# An antibody Fv against Cloacibacillus phage tail protein E

Let's begin with a tyrosine. It sits on a loop of our target, phage tail protein E from Cloacibacillus, and our starting antibody Fv gathers its first two VH loops around it. Nearby, the third VH loop lays a row of hydrophobic side chains against the target's helices.

Here is the target: MNGEKIIKLAEPVTVGSKTVTELRIRPLKAKHLRGIKIGYDGIEMDALLDLASKITGELPTVIDELSPEDLKALGVAVSDFLPFGAIMGGKQPSAT

And here is the starting design: VH: EVQLQQSGPELEKPGASVKISCMASGYMSFAVYINWVKQSNGKSLEWIGNIHLMKGRTRYNQKFKDKATLTVDKSSSTAYMQLKSLTSEDSAVYYCARDMILFFFFEGMDYWGQGTSVTVSS VL: DIVMTQSPATLSVTPGDRVSLSCRASQSIGIDLHWYQQKSHESPRLLIKYNLPTGIPSRFSGSGSGSDFTLSINSVEPEDVGVYYCQNDSPNRTTFGSGTKLEIK

Predicted structure:
């Protein structure tokens, strides 16, 4: 699953004269994972927000205005790209 | 490859206690919870609670808070559920299931143990 | 508690049929819903999370949000026989639906 994903925002974000109605999530690359740490409660919110800006190409000021619902939808879409085995230091899971 | 291996079937008398184990092997991380699920008569599923595999933090379904006790041995990646004061209504198959928090939400119970049958004689 | 109501309780189909299984929550749960498949004498298997597939056959898809959710199978195969459960992924407590049994006529 290497394609771009699109998330339509339930609550569009307006920053300045720009209104964002959807997020386009680029395929994840190793550079996007730099500095991401997985703690006992998963990945911290600041890390999610930073990753979101990198993979969507949106400025942090846009990402910071996402509704909680839209942020969850973004997180779910991002998690589908994540290679848990490589990040978690274990074996890659099978495709089953 | 992630696997959850549960302890074998239990046959007990009313009033007794049992302790079921769930050993996680393969890839495990800091952000893993083990959920426990009861299946009665091969159909209804009830969530009992979960436990953080590394921190031991527990959450219980209120229905089961006086029936089940969840513990872990993080050095062996093994979770335990003790059921006390057994009655015939506790006869069921009990599953453990892995759930991960990646961000601020659970990823779903993606790996399940094989189930442990508990039979309480009447 | 959030009650999850599944319908129908039993669905008898012919291979190749397109089917839809319904799951309704007693209050809005946003997109916090998962689907599991349990075949006879097996453990449940996570099928769909947040309406996204989990490496399962493409004939399965999930949809819905709020309180009404659907699991769709666009061409049922004999291997799909089993019970399908929906699950509310509540932050404080998870609850399961009563299940829909899928069987072949």
């Amino acid at each position: 699953m290497n394609g771009e994903k699109i998330i339509k925002l339930a609550e569009p974000v307006t920053v300045g004269s720009k209104t964002v109605t959807e997020l386009r999530i680029r395929p994840l690359k190793a550079k996007h994972l730099r500095g991401i740490k997985i703690g006992y409660d998963g990945i911290e919110m600041d890390a999610l927000l930073d990753l979101a800006s990198k993979i969507t190409g949106e400025l942090p000021t846009v990402i910071d205005e996402l509704s909680p619902e839209d942020l969850k939808a973004l997180g779910v879409a991002v998690s589908d790209f994540l290679p848990f085995g490589a990040i978690m230091g274990g074996k890659q899971p099978s495709a089953t | 490859e992630v696997q959850l291996q549960q302890s074998g079937p239990e046959l007990e008398k009313p009033g007794a206690s049992v302790k079921i184990s769930c050993m996680a092997s393969g890839y495990m991380s800091f952000a893993v919870y083990i959920n426990w699920v009861k299946q009665s008569n091969g159909k209804s599923l009830e969530w009992i609670g979960n436990i953080h595999l590394m921190k031991g933090r527990t959450r219980y379904n209120q229905k089961f808070k006086d029936k089940a006790t969840l513990t872990v041995d993080k050095s062996s990646s093994t979770a335990y559920m003790q059921l006390k004061s057994l009655t015939s209504e506790d006869s069921a198959v009990y599953y453990c299931a892995r759930d991960m928090i990646l961000f601020f939400f659970f990823e779903g119970m993606d790996y399940w143990g094989q189930g442990t049958s508990v039979t309480v004689s009447s | 508690d959030i009650v999850m109501t599944q319908s129908p309780a039993t669905l008898s189909v012919t291979p190749g049929d397109r089917v839809s299984l319904s799951c309704r929550a007693s209050q809005s749960i946003g997109i916090d819903l998962h689907w599991y498949q349990q075949k006879s004498h097996e453990s449940p298997r996570l099928l769909i999370k947040y309406n996204l597939p989990t490496g399962i056959p493409s004939r399965f898809s999930g949809s819905g949000s709020g309180s009404d959710f659907t699991l769709s199978i666009n061409s049922v195969e004999p291997e799909d026989v089993g019970v399908y459960y929906c699950q509310n992924d509540s932050p404080n407590r998870t609850t399961f639906g009563s299940g829909t049994k899928l069987e072949i006529k």

Every structure and binding outcome you'll meet is a computer prediction, with nothing measured. Numbering is sequential along each chain; binder residues are marked VH or VL, and our tyrosine is target Y40. Each step mutates the best design so far and is compared with it.

## 1. VH A31->G, VH F105->L and VL L52->R

Provided these three mutations are present, the binder's predicted hold on the target loosens sharply. Beforehand, VH A31 grazes the target's Y40 loop, VH F105 in CDR-H3 lies against target K72, G75 and V76, and VL L52 also meets V76. The variant has no reliable pose, and we can't apportion blame. We keep the starting design.

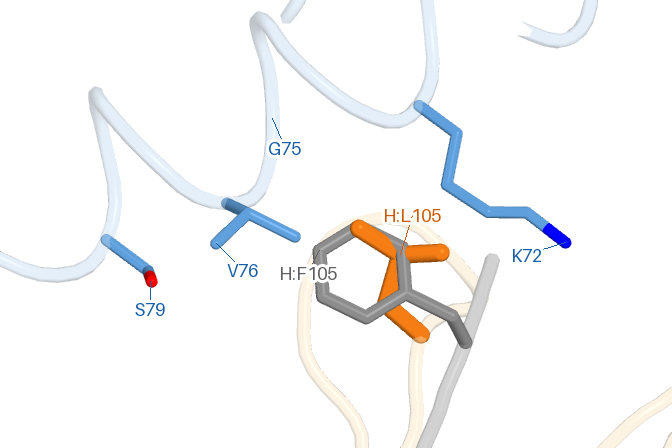
VH F105->L beside target K72, G75, V76 and S79, with the old side chain gray, the new one orange and the target's residues blue. Each close-up shows one of several predicted models, with close polar atoms joined by dashes; some don't hold up in repeat predictions, and the text doesn't count them.

## 2. VH M100->I

Predicted affinity following VH M100->I turns out about unchanged. In CDR-H3, isoleucine touches target F84 and M88 just as methionine does, although VH Y27 loses touch with M88. Either greasy side chain seems to serve, and methionine stays.

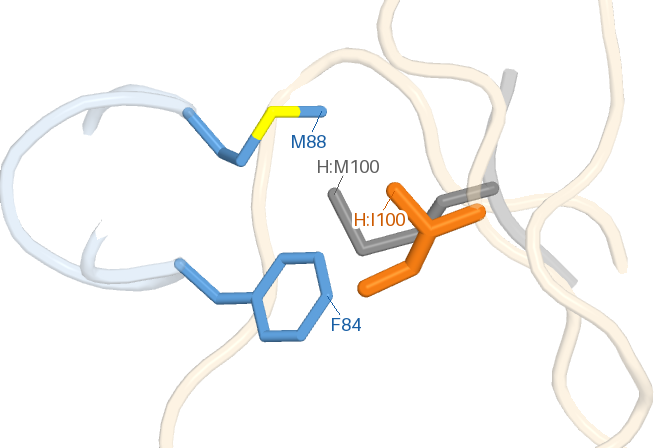
VH M100->I with target F84 and M88.

## 3. VL L52->R

With VL L52->R introduced alone, computed affinity holds roughly steady. This CDR-L2 arginine keeps leucine's contact with target V76 and adds a salt bridge to D80, but it also approaches the target's positive K5. Attraction and repulsion may offset each other. We stay with leucine.

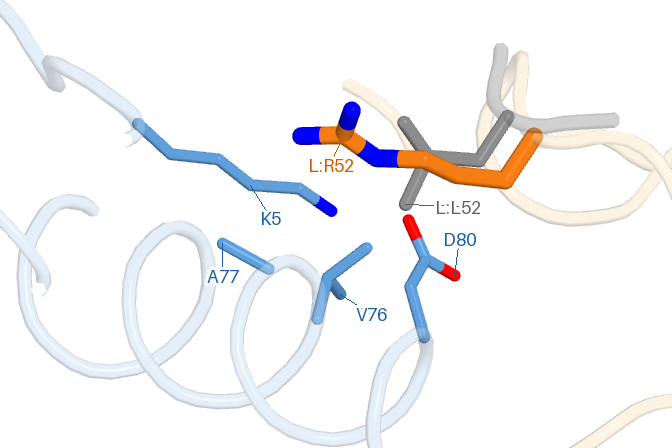
VL L52->R with target K5, V76 and D80.

## 4. VH Y27->T

In silico, the VH Y27->T variant's affinity is on par with the best design so far. This CDR-H1 tyrosine touches target G85, M88, G89 and G90 and hydrogen-bonds to the M88 backbone; threonine makes no lasting contact. Perhaps its neighbors compensate, since VH M28 now meets target G85 and VH A31 gains a backbone hydrogen bond with target Y40. We retain tyrosine.

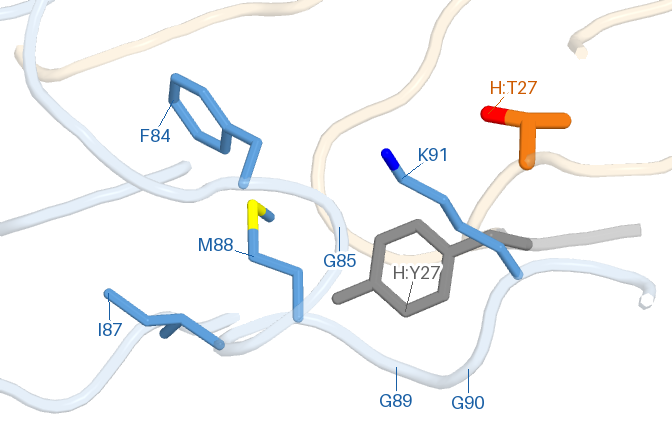
VH Y27->T with target G85, M88, G89 and G90.

## 5. VL K49->W

VL K49->W yields a binder predicted to grip the target less firmly. This framework lysine only brushes target S79, and the variant can't be placed with confidence. A bulky indole might crowd the nearby loops, but the contacts don't tell us. Lysine stays.

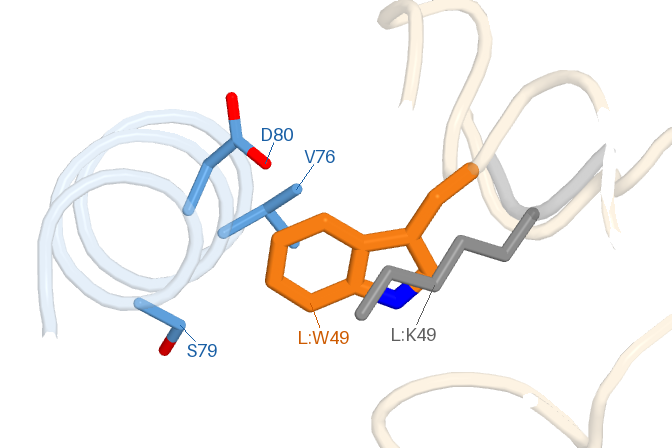
VL K49->W near target V76, S79 and D80.

## 6. VL Y50->N

As for VL Y50->N, the binder ends up binding worse in the model. The CDR-L2 tyrosine rests on target V76, and no dependable pose emerges with asparagine. A small polar amide is probably poor cover for a valine, so we keep the ring.

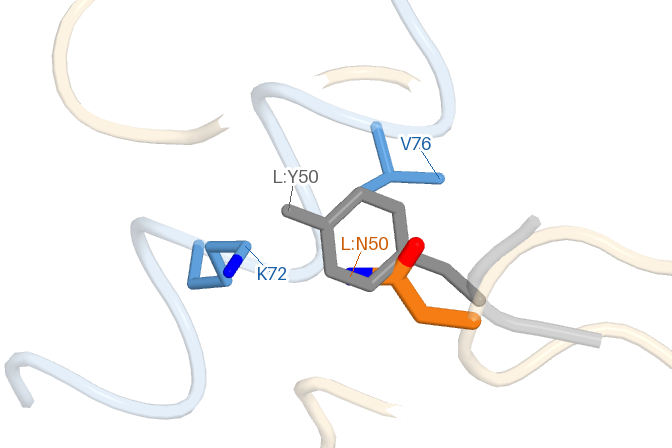
VL Y50->N with target K72 and V76.

## 7. VH M28->E, VH S29->Y and VL P91->K

Provided this trio is present, the predicted hold tightens. In CDR-H1, VH E28 reaches target G90, where methionine had no steady partner, and VH Y29 extends serine's contact with target M88 to I38. VL position 91, in CDR-L3, has no stable target contact before or after. Meanwhile VH A31 picks up target D41, VH I101 lets it go, and VH Y27 leaves target M88.

A ring spanning two hydrophobic residues is an appealing explanation, but no mutation is isolated here. We carry all three forward.

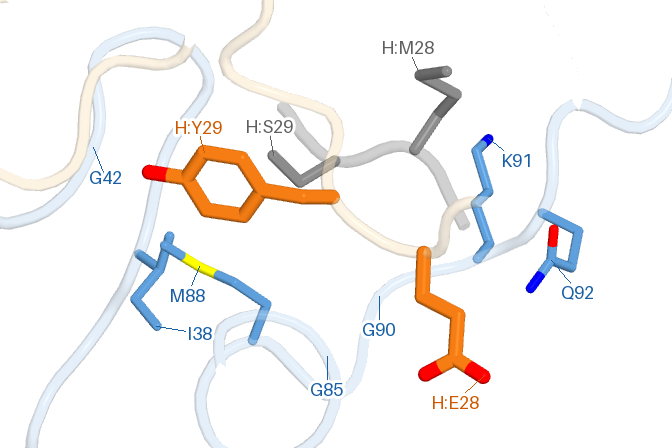
VH S29->Y and VH M28->E with target I38, M88 and G90.

## 8. VH E28->F

Modelled affinity following VH E28->F turns out much the same. Glutamate's contact with target G90 gives way to phenylalanine's with M88. Such different side chains faring alike suggests a permissive position. We keep glutamate.

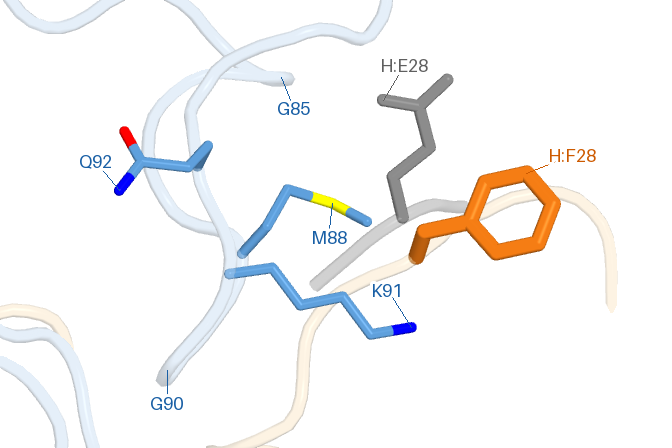
VH E28->F with target M88 and G90.

## 9. VH H52->Y, VH F103->T and VH F105->K

With these three introduced, predicted affinity falls steeply. VH H52, in CDR-H2, had touched target Y40 and hydrogen-bonded to its backbone. VH F103 had nestled among target residues including I43, L48 and V78, with VH F105 over G75 and V76. Polar replacements plausibly suit that greasy surface badly, but with no trustworthy pose and three changes, the cause stays open. We take none of them.

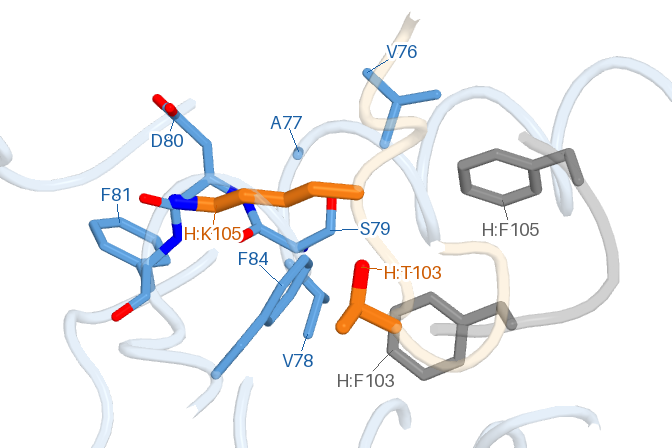
VH F103->T and VH F105->K, laid onto the earlier design's pose, near target V76, V78 and S79.

## 10. VH F30->P

In silico, the VH F30->P variant's affinity improves over the best design so far. At this point phenylalanine touches target G39, Y40 and G90. Proline keeps G39 and Y40 and trades G90 for I38, concentrating on the tyrosine's loop. Because proline restricts the backbone, it may also hold CDR-H1 in a suitable shape. We carry it forward.

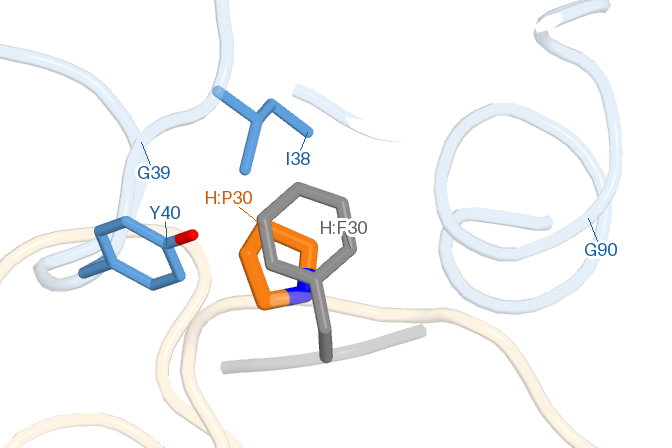
VH F30->P with target I38, G39, Y40 and G90.

## 11. VH F105->L

VH F105->L on its own yields a binder predicted to grip far less firmly. Leucine still touches target K72, G75 and V76, so look at what happens around it. VH F103 gains target L82, but VH L102 loses its backbone hydrogen bond with target I43, and VL D32 loses its close packing against target K72.

The flat ring, lying where a glycine leaves room on the helix, may seat the whole of CDR-H3. That could also account for steps 1 and 9, though their other mutations may contribute. Phenylalanine stays.

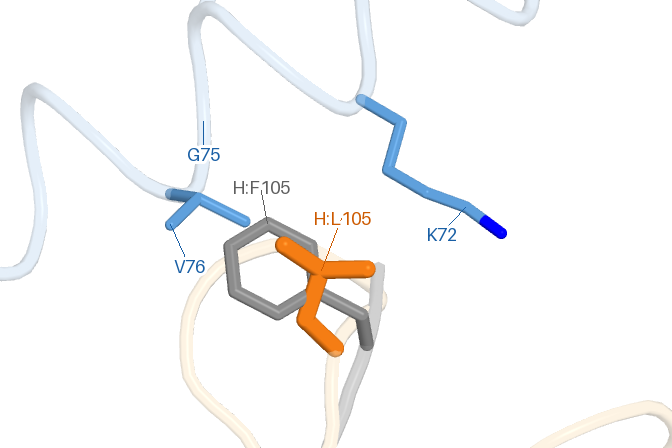
VH F105->L with target K72, G75 and V76.

## 12. VH K55->Y

As for VH K55->Y, the binder ends up with weaker predicted binding. This CDR-H2 lysine lies against target Y40, while tyrosine touches both Y40 and D41. Added contact evidently isn't enough; perhaps a positive charge is useful near acidic D41, even without a salt bridge. We keep lysine.

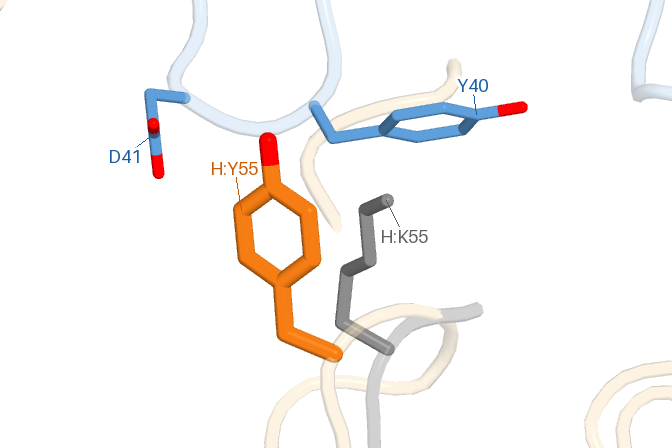
VH K55->Y with target Y40 and D41.

## 13. VH P30->G, VH A31->G and VL D32->N

Provided these mutations are present, the predicted hold loosens greatly. VH P30 and VH A31 had lined the target loop from I38 to D41, and VL D32, in CDR-L1, had formed a salt bridge with target K72. Paired glycines probably slacken CDR-H1, and asparagine removes the charge. The variant's pose is uncertain and we can't separate these effects. All three are dropped.

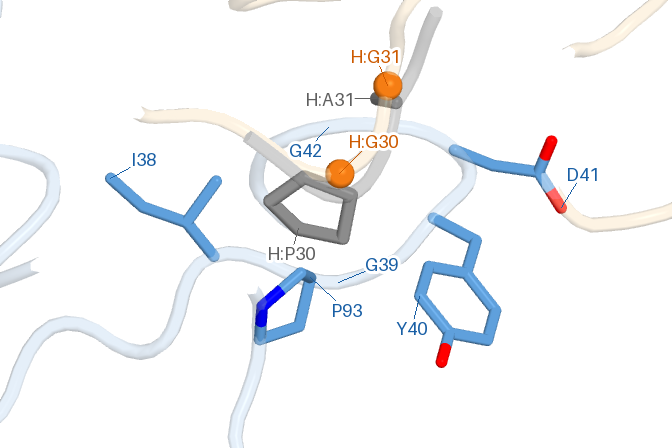
VH P30->G and VH A31->G along target I38, G39, Y40 and D41.

## 14. VH Y29->F, VH A31->D and VH F104->I

Computed affinity following these three turns out much lower, with no convincing pose. VH Y29 had touched target I38, F84 and M88, and VH A31 target Y40 and D41. VH F104 had sat among target M45, L48, L71 and K72. Aspartate could repel D41, isoleucine could underfill the ring's place, or the lost hydroxyl could matter. We can't tell which, and we keep none.

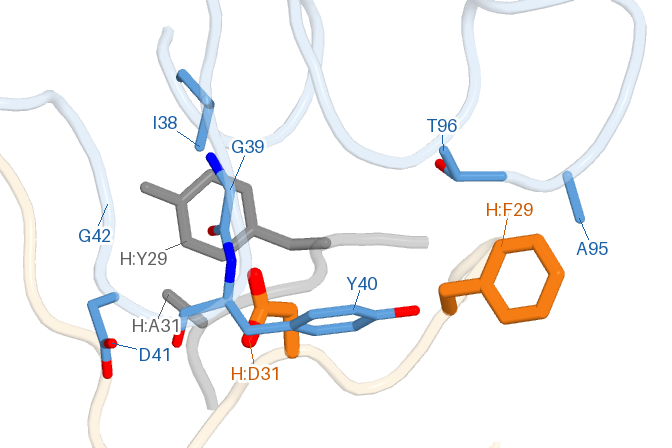
VH Y29->F and VH A31->D, laid onto the earlier design's pose, near target I38, Y40 and D41.

## 15. VL D32->M

With VL D32->M introduced, predicted affinity drops a long way. Methionine still touches target K72 but can't form aspartate's salt bridge; farther off, VH E28 loses target G90. The negative charge looks important, which also fits the neutral asparagine in step 13. Aspartate stays.

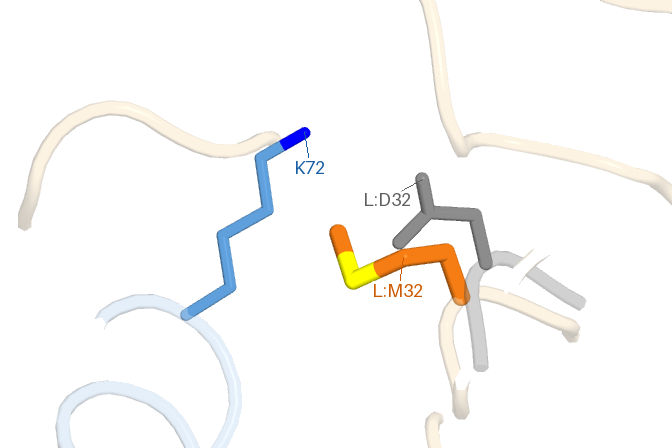
VL D32->M with target K72.

## 16. VH Y29->F, VH H52->F and VH L102->S

In silico, this triple variant's affinity declines sharply, and its placement is unresolved. Phenylalanine removes VH Y29's hydroxyl and can't make VH H52's hydrogen bond to target Y40. VH L102 had touched target I43, S79, L82 and F84, and serine would probably leave that largely hydrophobic patch exposed. No single culprit is established, and we discard all three.

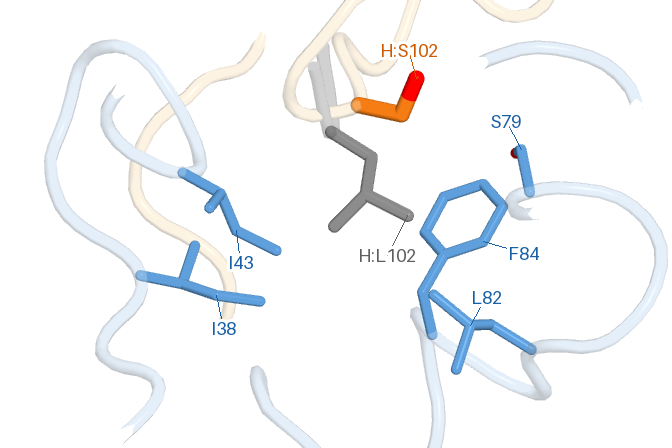
VH L102->S, laid onto the earlier design's pose, with target I43, S79, L82 and F84.

## 17. VL L52->K

VL L52->K yields a binder predicted to grip more firmly. Leucine by now touches target V76 and D80; lysine keeps V76 and forms a salt bridge with D80, despite nearby K5. Elsewhere, VH V2 meets target G89, VH Y27 regains target M88, and VH E28 trades target G90 for a backbone hydrogen bond with I87. VH E107 loses its hydrogen bond to target S79.

Remember that arginine made the same bridge in step 3 without a gain, so the bridge alone doesn't explain this. Lysine's smaller head group or the altered CDR-H1 could matter. We keep lysine.

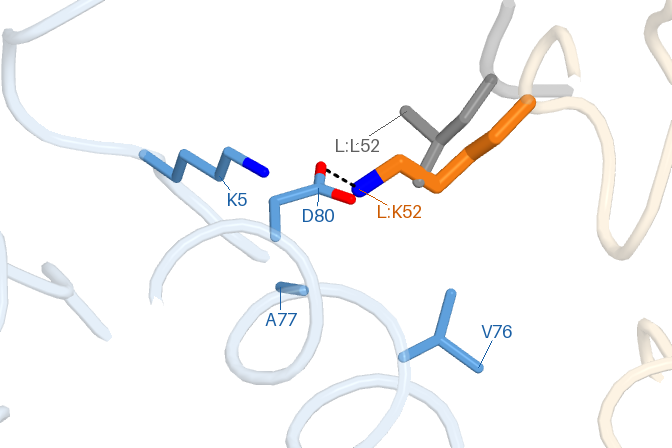
VL L52->K with target K5, V76 and D80.

## What this target wants

Our best design overall carries VH M28->E, VH S29->Y, VH F30->P, VL L52->K and VL P91->K. It is predicted to bind far better than the start, with moderate confidence in the modelled interface.

Its sequence is: VH: EVQLQQSGPELEKPGASVKISCMASGYEYPAVYINWVKQSNGKSLEWIGNIHLMKGRTRYNQKFKDKATLTVDKSSSTAYMQLKSLTSEDSAVYYCARDMILFFFFEGMDYWGQGTSVTVSS VL: DIVMTQSPATLSVTPGDRVSLSCRASQSIGIDLHWYQQKSHESPRLLIKYNKPTGIPSRFSGSGSGSDFTLSINSVEPEDVGVYYCQNDSKNRTTFGSGTKLEIK

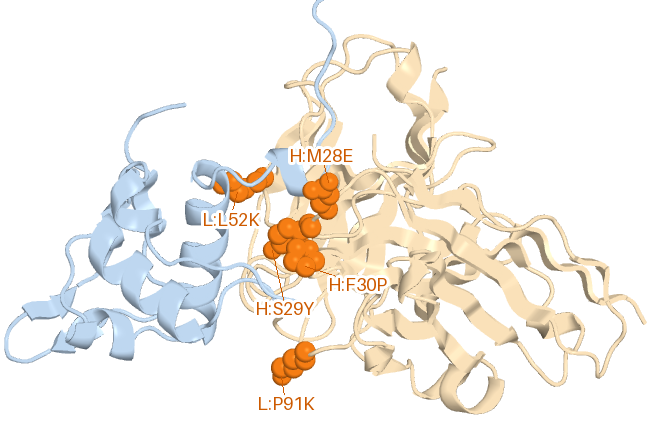
The whole final complex, target pale blue and binder pale orange, with side chains that differ from the start as orange spheres.

So what do the predictions favor? Against the target's helices, they favor a hydrophobic CDR-H3, with phenylalanine at VH 105 over target G75 and V76. VH L102, F103 and F104 fill out that surface, though they were only ever changed in groups. Beside them, the predictions favor a negative charge at VL 32 for target K72, a ring at VL 50 for V76, and lysine at VL 52 for D80.

Around target Y40, they favor proline at VH 30 and lysine at VH 55. Less directly, they support a small alanine at VH 31, a hydrogen-bonding histidine at VH 52, and tyrosine at VH 29 between target I38 and M88. VH 27, 28 and 100 appear more forgiving.

The predictions argue against shrinking VH F105, neutralizing VL D32, making VL Y50 small and polar, or putting bulky rings at VL 49 or VH 55. Touching the same target residues is no guarantee: here, shape and charge seem to decide what a contact is worth.